The target is peptidoglycan-associated lipoprotein: MNKFVKSLLVAGSVAALAACSSSNNDAAGNGAAQTFGGYSVADLQQRYNTVYFGFDKYDITGEYVQILDAHAAYLNATPAAKVLVEGNTDERGTPEYNIALGQRRADAVKGYLAGKGVDAGKLGTVSYGEEKPAVLGHDEAAYSKNRRAVLAY

The starting design is a minibinder of 86 residues: SIEHLEEIAEEMLRRETEEYRRERAAAGGGDEEEEDEKFRRRTLRILRSQARNFREQNPDVDPEDIRQFLEKMTREVDEFLRRLRQ

Structure prediction before any mutation:
């Protein structure tokens, strides 16, 4: 059994968005594809969905403000949208320490989104601790990719 | 609210069990009992952390509701593993 490999999202919803693009009073203007902070919904959900952290840290650094503001705008504009924030760590430390650190990372992202007006009912958090690495390895290149919180739609 | 905690936990469990089912099927055998126990232990650690975080955010919650939440989720994990063995 491999240590878990990856979250797999089945992406089957792209056609539904095209069917709903009627020319009414969208916030993004006449006929334009809807974006949030300059990102399409697909990009927010699939490409710009991860916050990385320093060793043993859970503070959100300034380079993530733009994508988190975009996620907040998307969530605020979309009544049915909910997000699960998944906190993760590298392998250094005990599993118990790392489950708590991952939770602090997920909570930091949740707190940021709530501070932008996102309803708490749309926000969930979970910590996987060290158990779901994005990259296997025992060096800083791997560790830096594992110290993360992922916004999962 | 406790209902929101249950919603989050059920969604997490759905994702974790589906992923584990695929990993177990793809492995083609081996020490399934040991791997199932590792999955169970990991998953219960996650659930206990969720409950702890919920209590910290909701200090007025009835401790019995937290206990019942954990018992329910544990039964669901154990039922999933039993079905995998059938």
């Amino acid at each position: 059994m491999n240590k878990f490999v990856k979250s797999l999202l089945v992406a089957g919803s792209v056609a539904a968005l095209a069917a709903c693009s009627s020319s009414n009073n969208d916030a993004a203007g006449n006929g334009a594809a809807q974006t949030f902070g300059g990102y399409s919904v697909a990009d927010l959900q699939q490409r710009y969905n991860t916050v990385y952290f320093g060793f043993d840290k859970y503070d959100i650094t300034g380079e993530y403000v733009q994508i988190l503001d975009a996620h907040a705008a998307y969530l605020n504009a979309t009544p049915a949208a909910k997000v699960l924030v998944e906190g993760n760590t590298d392998e250094r430390g005990t599993p118990e320490y790392n489950i708590a650190l991952g939770q602090r990372r997920a909570d930091a992202v949740k707190g940021y989104l709530a501070g932008k007006g996102v309803d708490a009912g749309k926000l969930g958090t979970v910590s996987y601790g060290e158990e779901k690495p994005a990259v296997l390895g025992h060096d800083e290149a791997a560790y830096s990719k594992n110290r993360r919180a992922v916004l999962a739609y | 609210s406790i209902e929101h905690l249950e919603e989050i936990a059920e969604e997490m469990l759905r994702r974790e069990t589906e992923e584990y089912r695929r990993e177990r099927a793809a492995a083609g055998g081996g020490d399934e009992e040991e791997e199932d126990e590792k999955f169970r232990r990991r998953t219960l650690r996650i659930l206990r952390s969720q409950a702890r975080n919920f209590r910290e955010q909701n200090p007025d919650v009835d401790p019995e509701d937290i206990r019942q939440f954990l018992e329910k989720m544990t039964r669901e994990v154990d039922e999933f593993l039993r079905r995998l063995r059938q």

Two binder helices form the interface. Helix 1 lies across the target's strand residues Gly124 and Val126 and reaches the charged Lys82, Glu86 and Lys132. Helix 2 meets the target's helical Ile99 and Gln103 and its loop residues Tyr128 and Glu131. Binder residues discussed here are numbered 53 or lower, and target residues 82 or higher.

All structures and binding changes come from computational prediction, not from experiment. Each variant is built on and compared with the incumbent, the best design so far.

## Variant 1

Glu16Met/Glu19Asp/Asn53His is predicted to enhance binding and becomes the incumbent. His53 adds hydrogen bonds to the target's Gln103 and Asp107, which suit an imidazole ring able to donate and accept. Met16 stays against Tyr128 but gives up a salt bridge to Lys132, while Asp19 keeps its own. The pose also shifts, moving Arg15 from Glu86 to the backbone of Tyr153, and no single substitution can take the credit.

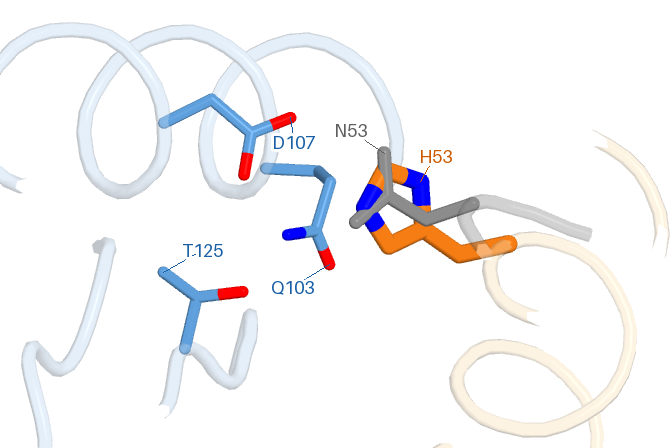
Asn53His beside target Gln103 and Asp107, with the old side chain gray, the new one orange and target residues blue. Only one of the repeated predictions is pictured each time, with dashes for its possible hydrogen bonds; the description keeps to bonds found in a majority of the models.

## Variant 2

Arg15Gln/Arg42Ile is expected to leave the complex about as stable, so the incumbent stays. Gln15 loses arginine's contacts with target Ala152 and Tyr153, while Ile42 still rests on Glu131. New packing between Ile8 and Leu84 may offset the loss.

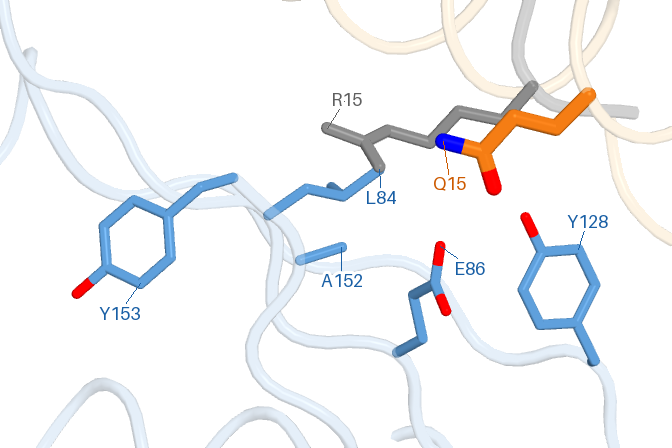
Arg15Gln near target Glu86, Ala152 and Tyr153.

## Variant 3

Under Arg42Glu/Arg45Tyr, interaction with the target is predicted to be disfavoured. Tyr45 still meets Ile99 but cannot form the salt bridge to Glu131, and Glu42 brings a negative charge close to that same carboxylate. Lost attraction and added repulsion may both contribute.

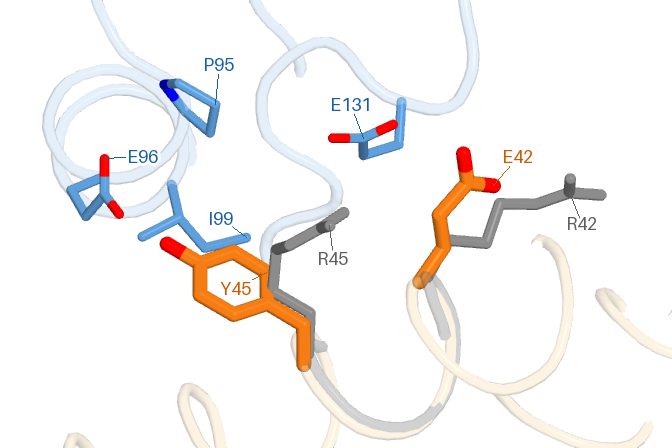
Arg42Glu and Arg45Tyr near target Ile99 and Glu131.

## Variant 4

For His4Phe/Arg45Pro/Ile46Val, the prediction is reduced binding. Phe4 lies against target Leu123 and Gly124, but Pro45 loses the Glu131 salt bridge and the shorter Val46 no longer reaches Tyr128. Proline, lacking a backbone amide hydrogen, may also disturb helix 2.

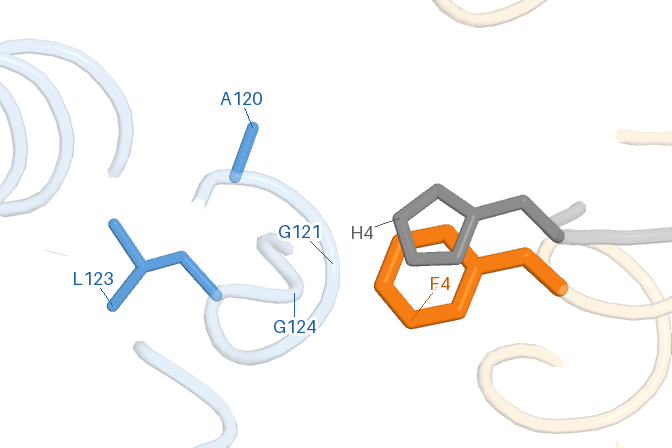
His4Phe near target Gly121, Leu123 and Gly124.

## Variant 5

Ile8Thr/Arg42Lys is expected to strengthen the complex, and both substitutions are carried forward. Thr8 and Lys42 keep their predecessors' partners, Gly124 and Glu131, while binder Glu7 gains packing against Lys82. These small contact changes do not clearly explain the gain.

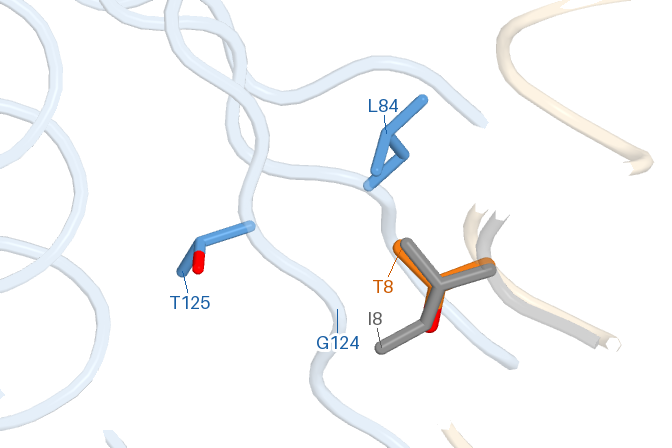
Ile8Thr near target Leu84, Gly124 and Thr125.

## Variant 6

With His4Phe/His53Asn, the modelled interaction is disfavoured. Phe4 trades a hydrogen bond to the backbone of Leu123 for broader packing. Asn53 remains against Gln103 but loses the hydrogen bonds to Gln103 and Asp107. Either loss of polar contact could be responsible.

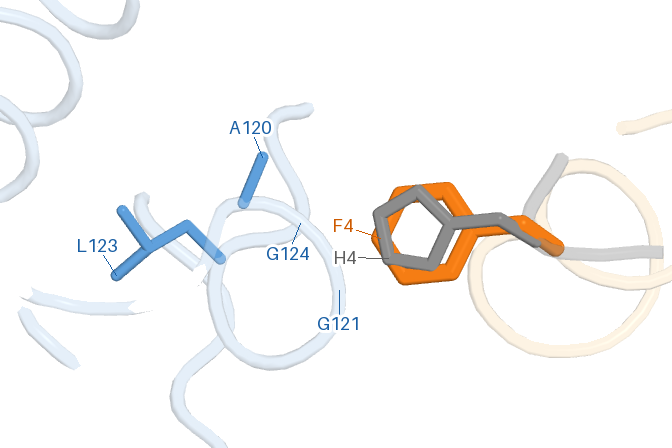
His4Phe beside target Ala120, Gly121 and Leu123.

## Variant 7

Glu7Gly/Arg15Gly is predicted to reduce binding sharply. Removing these side chains removes the salt bridge to Lys82 and the contacts with Ala152 and Tyr153, and binder Thr8 and Ser49 lose their packing too. Two flexible glycines probably destabilize helix 1 as well.

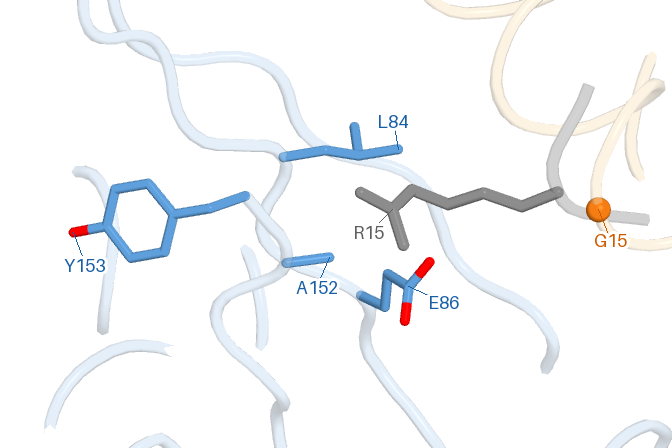
Arg15Gly near target Glu86, Ala152 and Tyr153.

## Variant 8

Asp19Glu/Lys42Arg is expected to leave the complex's strength essentially unchanged and is not kept. Both reversions preserve charge and contacts: Glu19 pairs with target Lys132, and Arg42 lies against Glu131. This hints that Thr8 mattered more than Lys42 in variant 5.

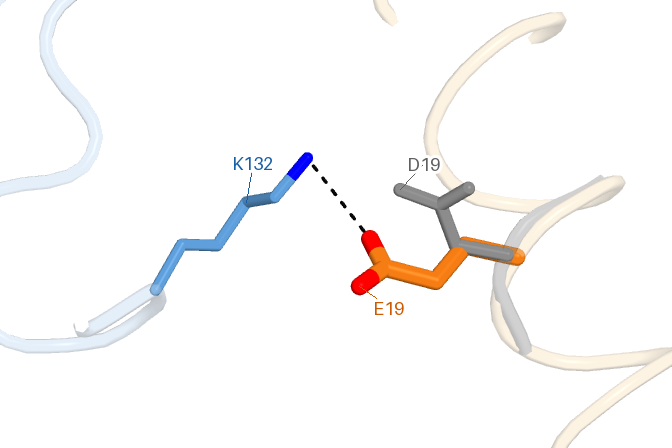
Asp19Glu beside target Lys132.

## Variant 9

Under Glu7Gln/Met16His, the predicted interaction is largely unaffected, and the incumbent stands. Gln7 loses the Lys82 salt bridge, but His16 leaves Tyr128 to form a hydrogen bond with Lys132. Arg15 switches from Tyr153 to Glu86, and Lys42 gains a salt bridge to Glu131. Gains and losses appear to balance.

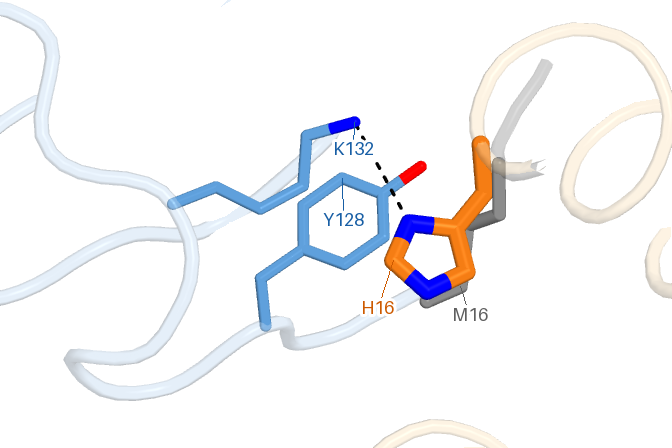
Met16His near target Tyr128 and Lys132.

## Variant 10

For His4Gln/Ile46Gln/Arg52Leu, the prediction is much weaker binding. Gln4 still hydrogen-bonds to the target backbone, and Leu52 loses only a glancing contact with Ile99, but Thr8 and Ser49 lose their packing. Gln46 keeps Tyr128 as a partner, although a polar amide may be costly where isoleucine sat.

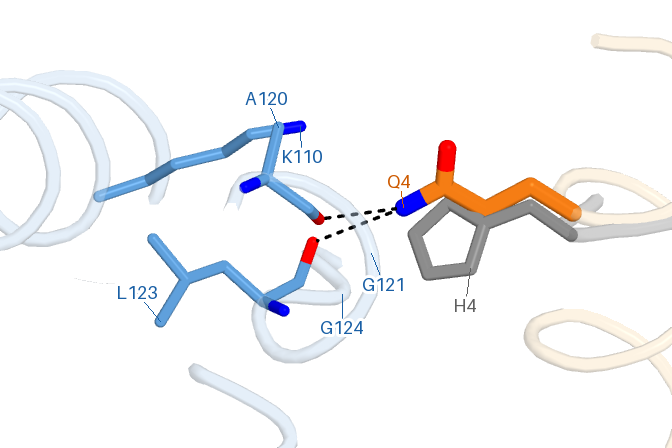
His4Gln near target Ala120, Gly121 and Leu123.

## Variant 11

Asp19Asn/Arg52Asn is expected to weaken the complex. Neither asparagine holds a lasting contact with the target. Since Arg52 only grazes Ile99 in the incumbent, losing the salt bridge from Asp19 to Lys132 is the likelier cause, though it is not isolated.

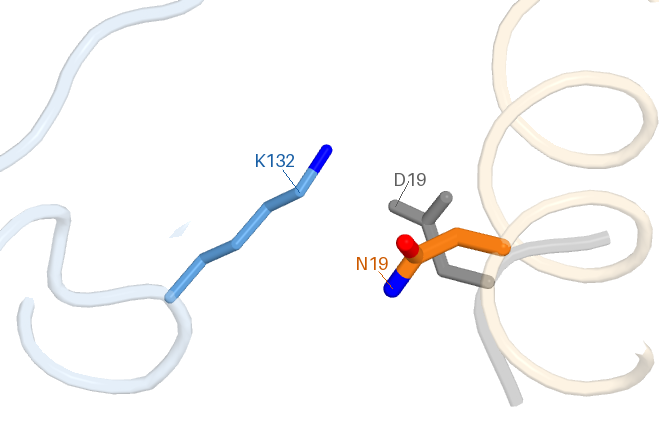
Asp19Asn beside target Lys132.

## Variant 12

With Glu11Lys/Ile46Leu, computed binding is about the same, so neither is adopted. Leu46 keeps Tyr128 and adds Ile99, and Lys11 reaches Leu84, while helix 1 gains some other contacts and loses some. A hydrophobic side chain of equal size seems acceptable at position 46.

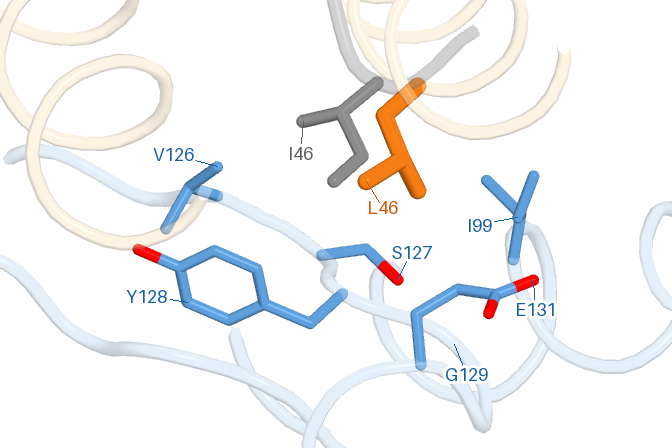
Ile46Leu near target Ile99, Val126 and Tyr128.

## Variant 13

Met16Glu/Lys42Arg is predicted to make no appreciable difference to binding, and the incumbent remains. Glu16 touches Tyr128 and restores its salt bridge to Lys132, while Arg42 stays on Glu131. Together with variant 8, this points to His53 as the likely source of the gain in variant 1.

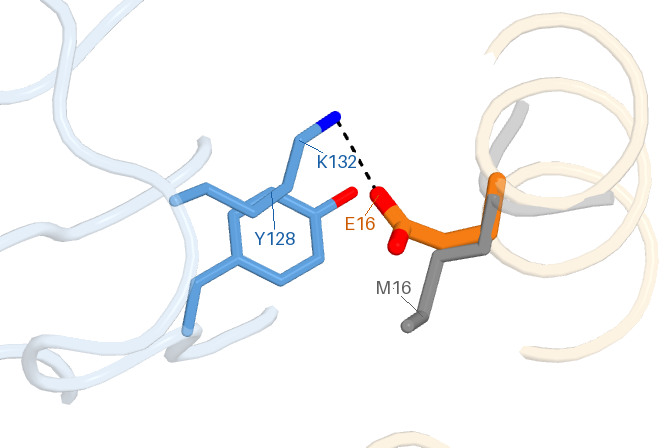
Met16Glu near target Tyr128 and Lys132.

## Variant 14

Glu7Tyr/Arg15Glu is expected to weaken the complex greatly. Tyr7 lies against Lys82 without pairing with its charge. Glu15 leaves Ala152 and Tyr153 and sits close to the target's negative Glu86. Its new bonds to Tyr128 and Lys132 apparently cannot compensate.

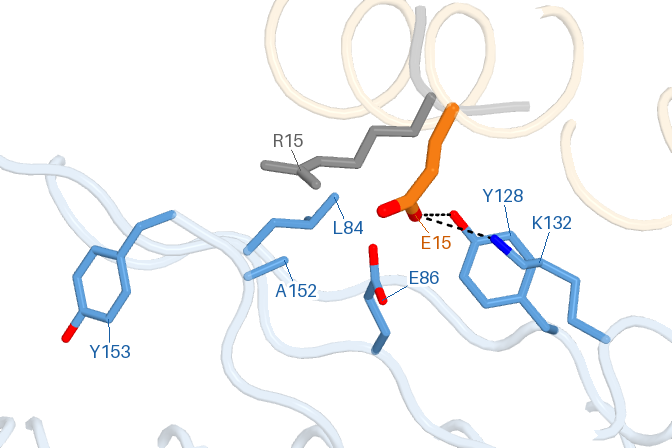
Arg15Glu near target Glu86, Tyr128 and Lys132.

## Variant 15

Under His4Trp/Ile46Ala/Ser49Tyr, interaction is predicted to be strongly disfavoured. Both aromatic residues touch more of the target, but Trp4 lacks the hydrogen bond to Leu123, Ala46 loses Tyr128, and binder Gln50 loses Val126. Added bulk alongside a gap at position 46 may spoil the fit.

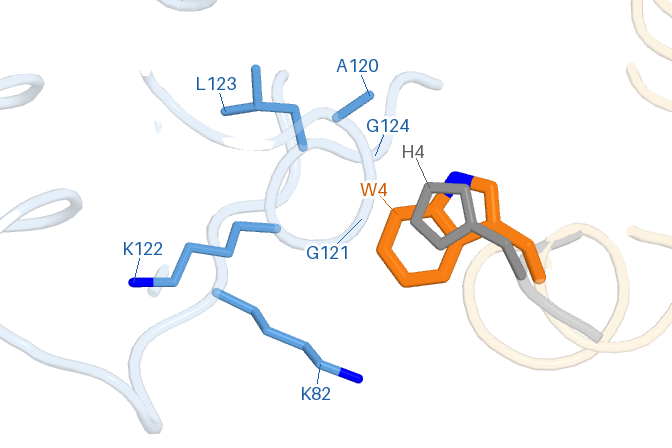
His4Trp near target Lys82, Lys122, Leu123 and Gly124.

## Variant 16

For His4Phe/Ser49Gly, the prediction is enhanced binding, making this the incumbent. Phe4 exchanges a hydrogen bond for packing across Gly121, Leu123 and Gly124. Gly49 only brushes Ile99, while Arg45 gains contact with Pro95, perhaps because helix 2 can settle closer. Phe4 also appears in the poorer variants 4 and 6, so its companions seem to matter.

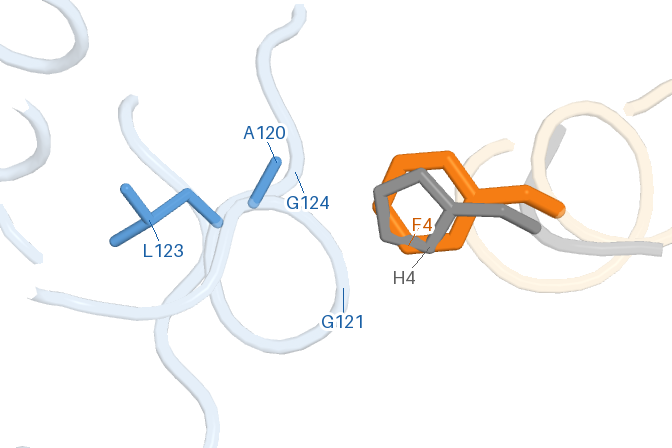
His4Phe against target Gly121, Leu123 and Gly124.

## Variant 17

Arg15His/His53Glu is expected to weaken the complex severely. His15 forms a hydrogen bond to Glu86 but gives up Ala152 and Tyr153. Glu53 loses the hydrogen bonds to Gln103 and Asp107, plausibly because a carboxylate is a poor partner for the acidic Asp107.

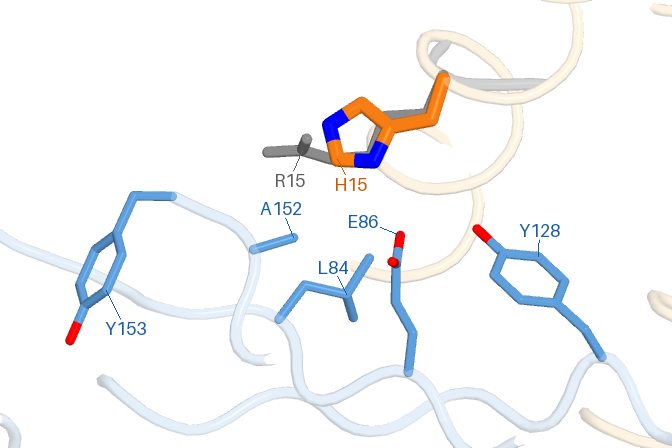
Arg15His near target Glu86, Ala152 and Tyr153.

## Variant 18

With Met12Tyr/Ile46Asn, the modelled interaction is heavily disfavoured. The binder cannot be placed reliably, so its new contacts are unknown. In the incumbent, Met12 covers Val126 and joins Ile46 on Tyr128, a hydrophobic patch that a bulky ring and a polar amide may disrupt.

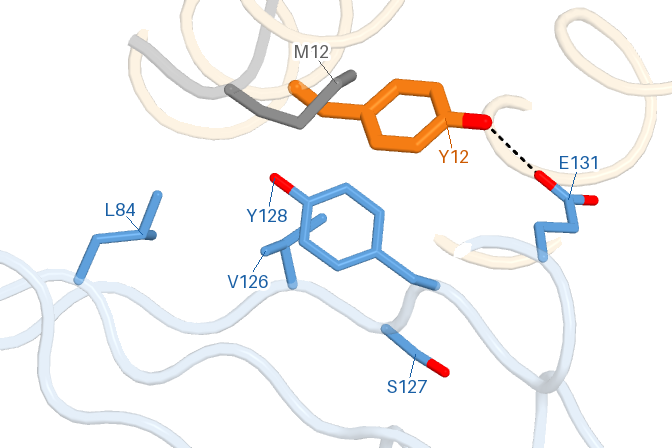
Met12Tyr near target Val126 and Tyr128.

## Variant 19

Asp19Asn/Arg45Gln/Ile46Asp is predicted to reduce binding greatly, again without a trustworthy bound arrangement. The substitutions remove the charges that pair with target Lys132 and Glu131 and put a carboxylate where isoleucine meets Tyr128. Any of these could contribute.

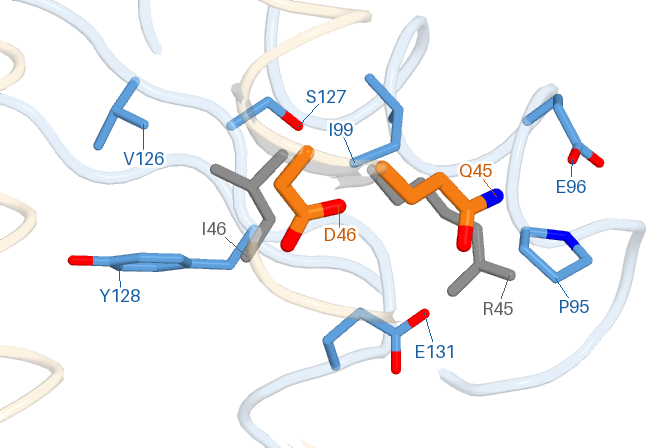
Arg45Gln and Ile46Asp, laid onto the incumbent's pose, near target Ile99, Tyr128 and Glu131.

## The final design

The best design is variant 16, which carries His4Phe/Ile8Thr/Glu16Met/Glu19Asp/Arg42Lys/Ser49Gly/Asn53His relative to the start. It is predicted to bind far better than the starting design, with a confidently modelled interface.

Its sequence is: SIEFLEETAEEMLRRMTEDYRRERAAAGGGDEEEEDEKFRRKTLRILRGQARHFREQNPDVDPEDIRQFLEKMTREVDEFLRRLRQ

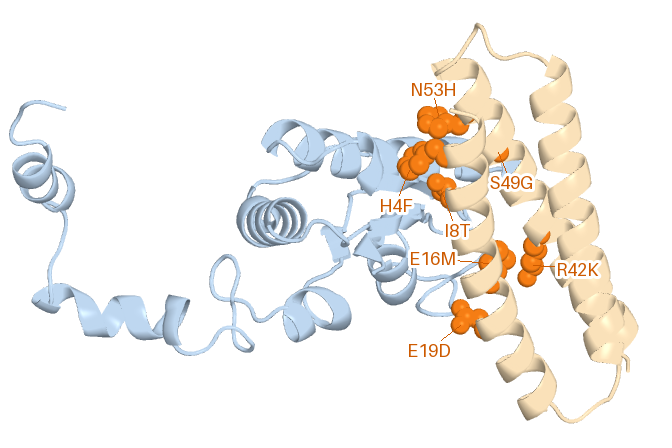
The final complex, with the target pale blue, the binder pale orange and side chains that differ from the start as orange spheres.

The predictions favour a hydrophobic centre, with binder Met12 and Gln50 on target Val126, and Met12 and an isoleucine or leucine at 46 on Tyr128. Around it, they favour complementary polar groups: His53 for Gln103 and Asp107, Arg45 for Glu131, and either acid at 19 for Lys132. Phenylalanine at 4 is favoured together with glycine at 49, as is threonine at 8, though neither change is tested alone.

Positions 16 and 42 accept several side chains. Glu7 and Arg15 each give way to glutamine in variants with little predicted change, but both variants replacing them together fare far worse. Although the evidence comes from combined substitutions, the predictions argue against acids at 15, 42 and 53, which face the target's Glu86, Glu131 and Asp107. They also discourage small or polar residues at 46, bulky rings at 12 and 49, and proline at 45.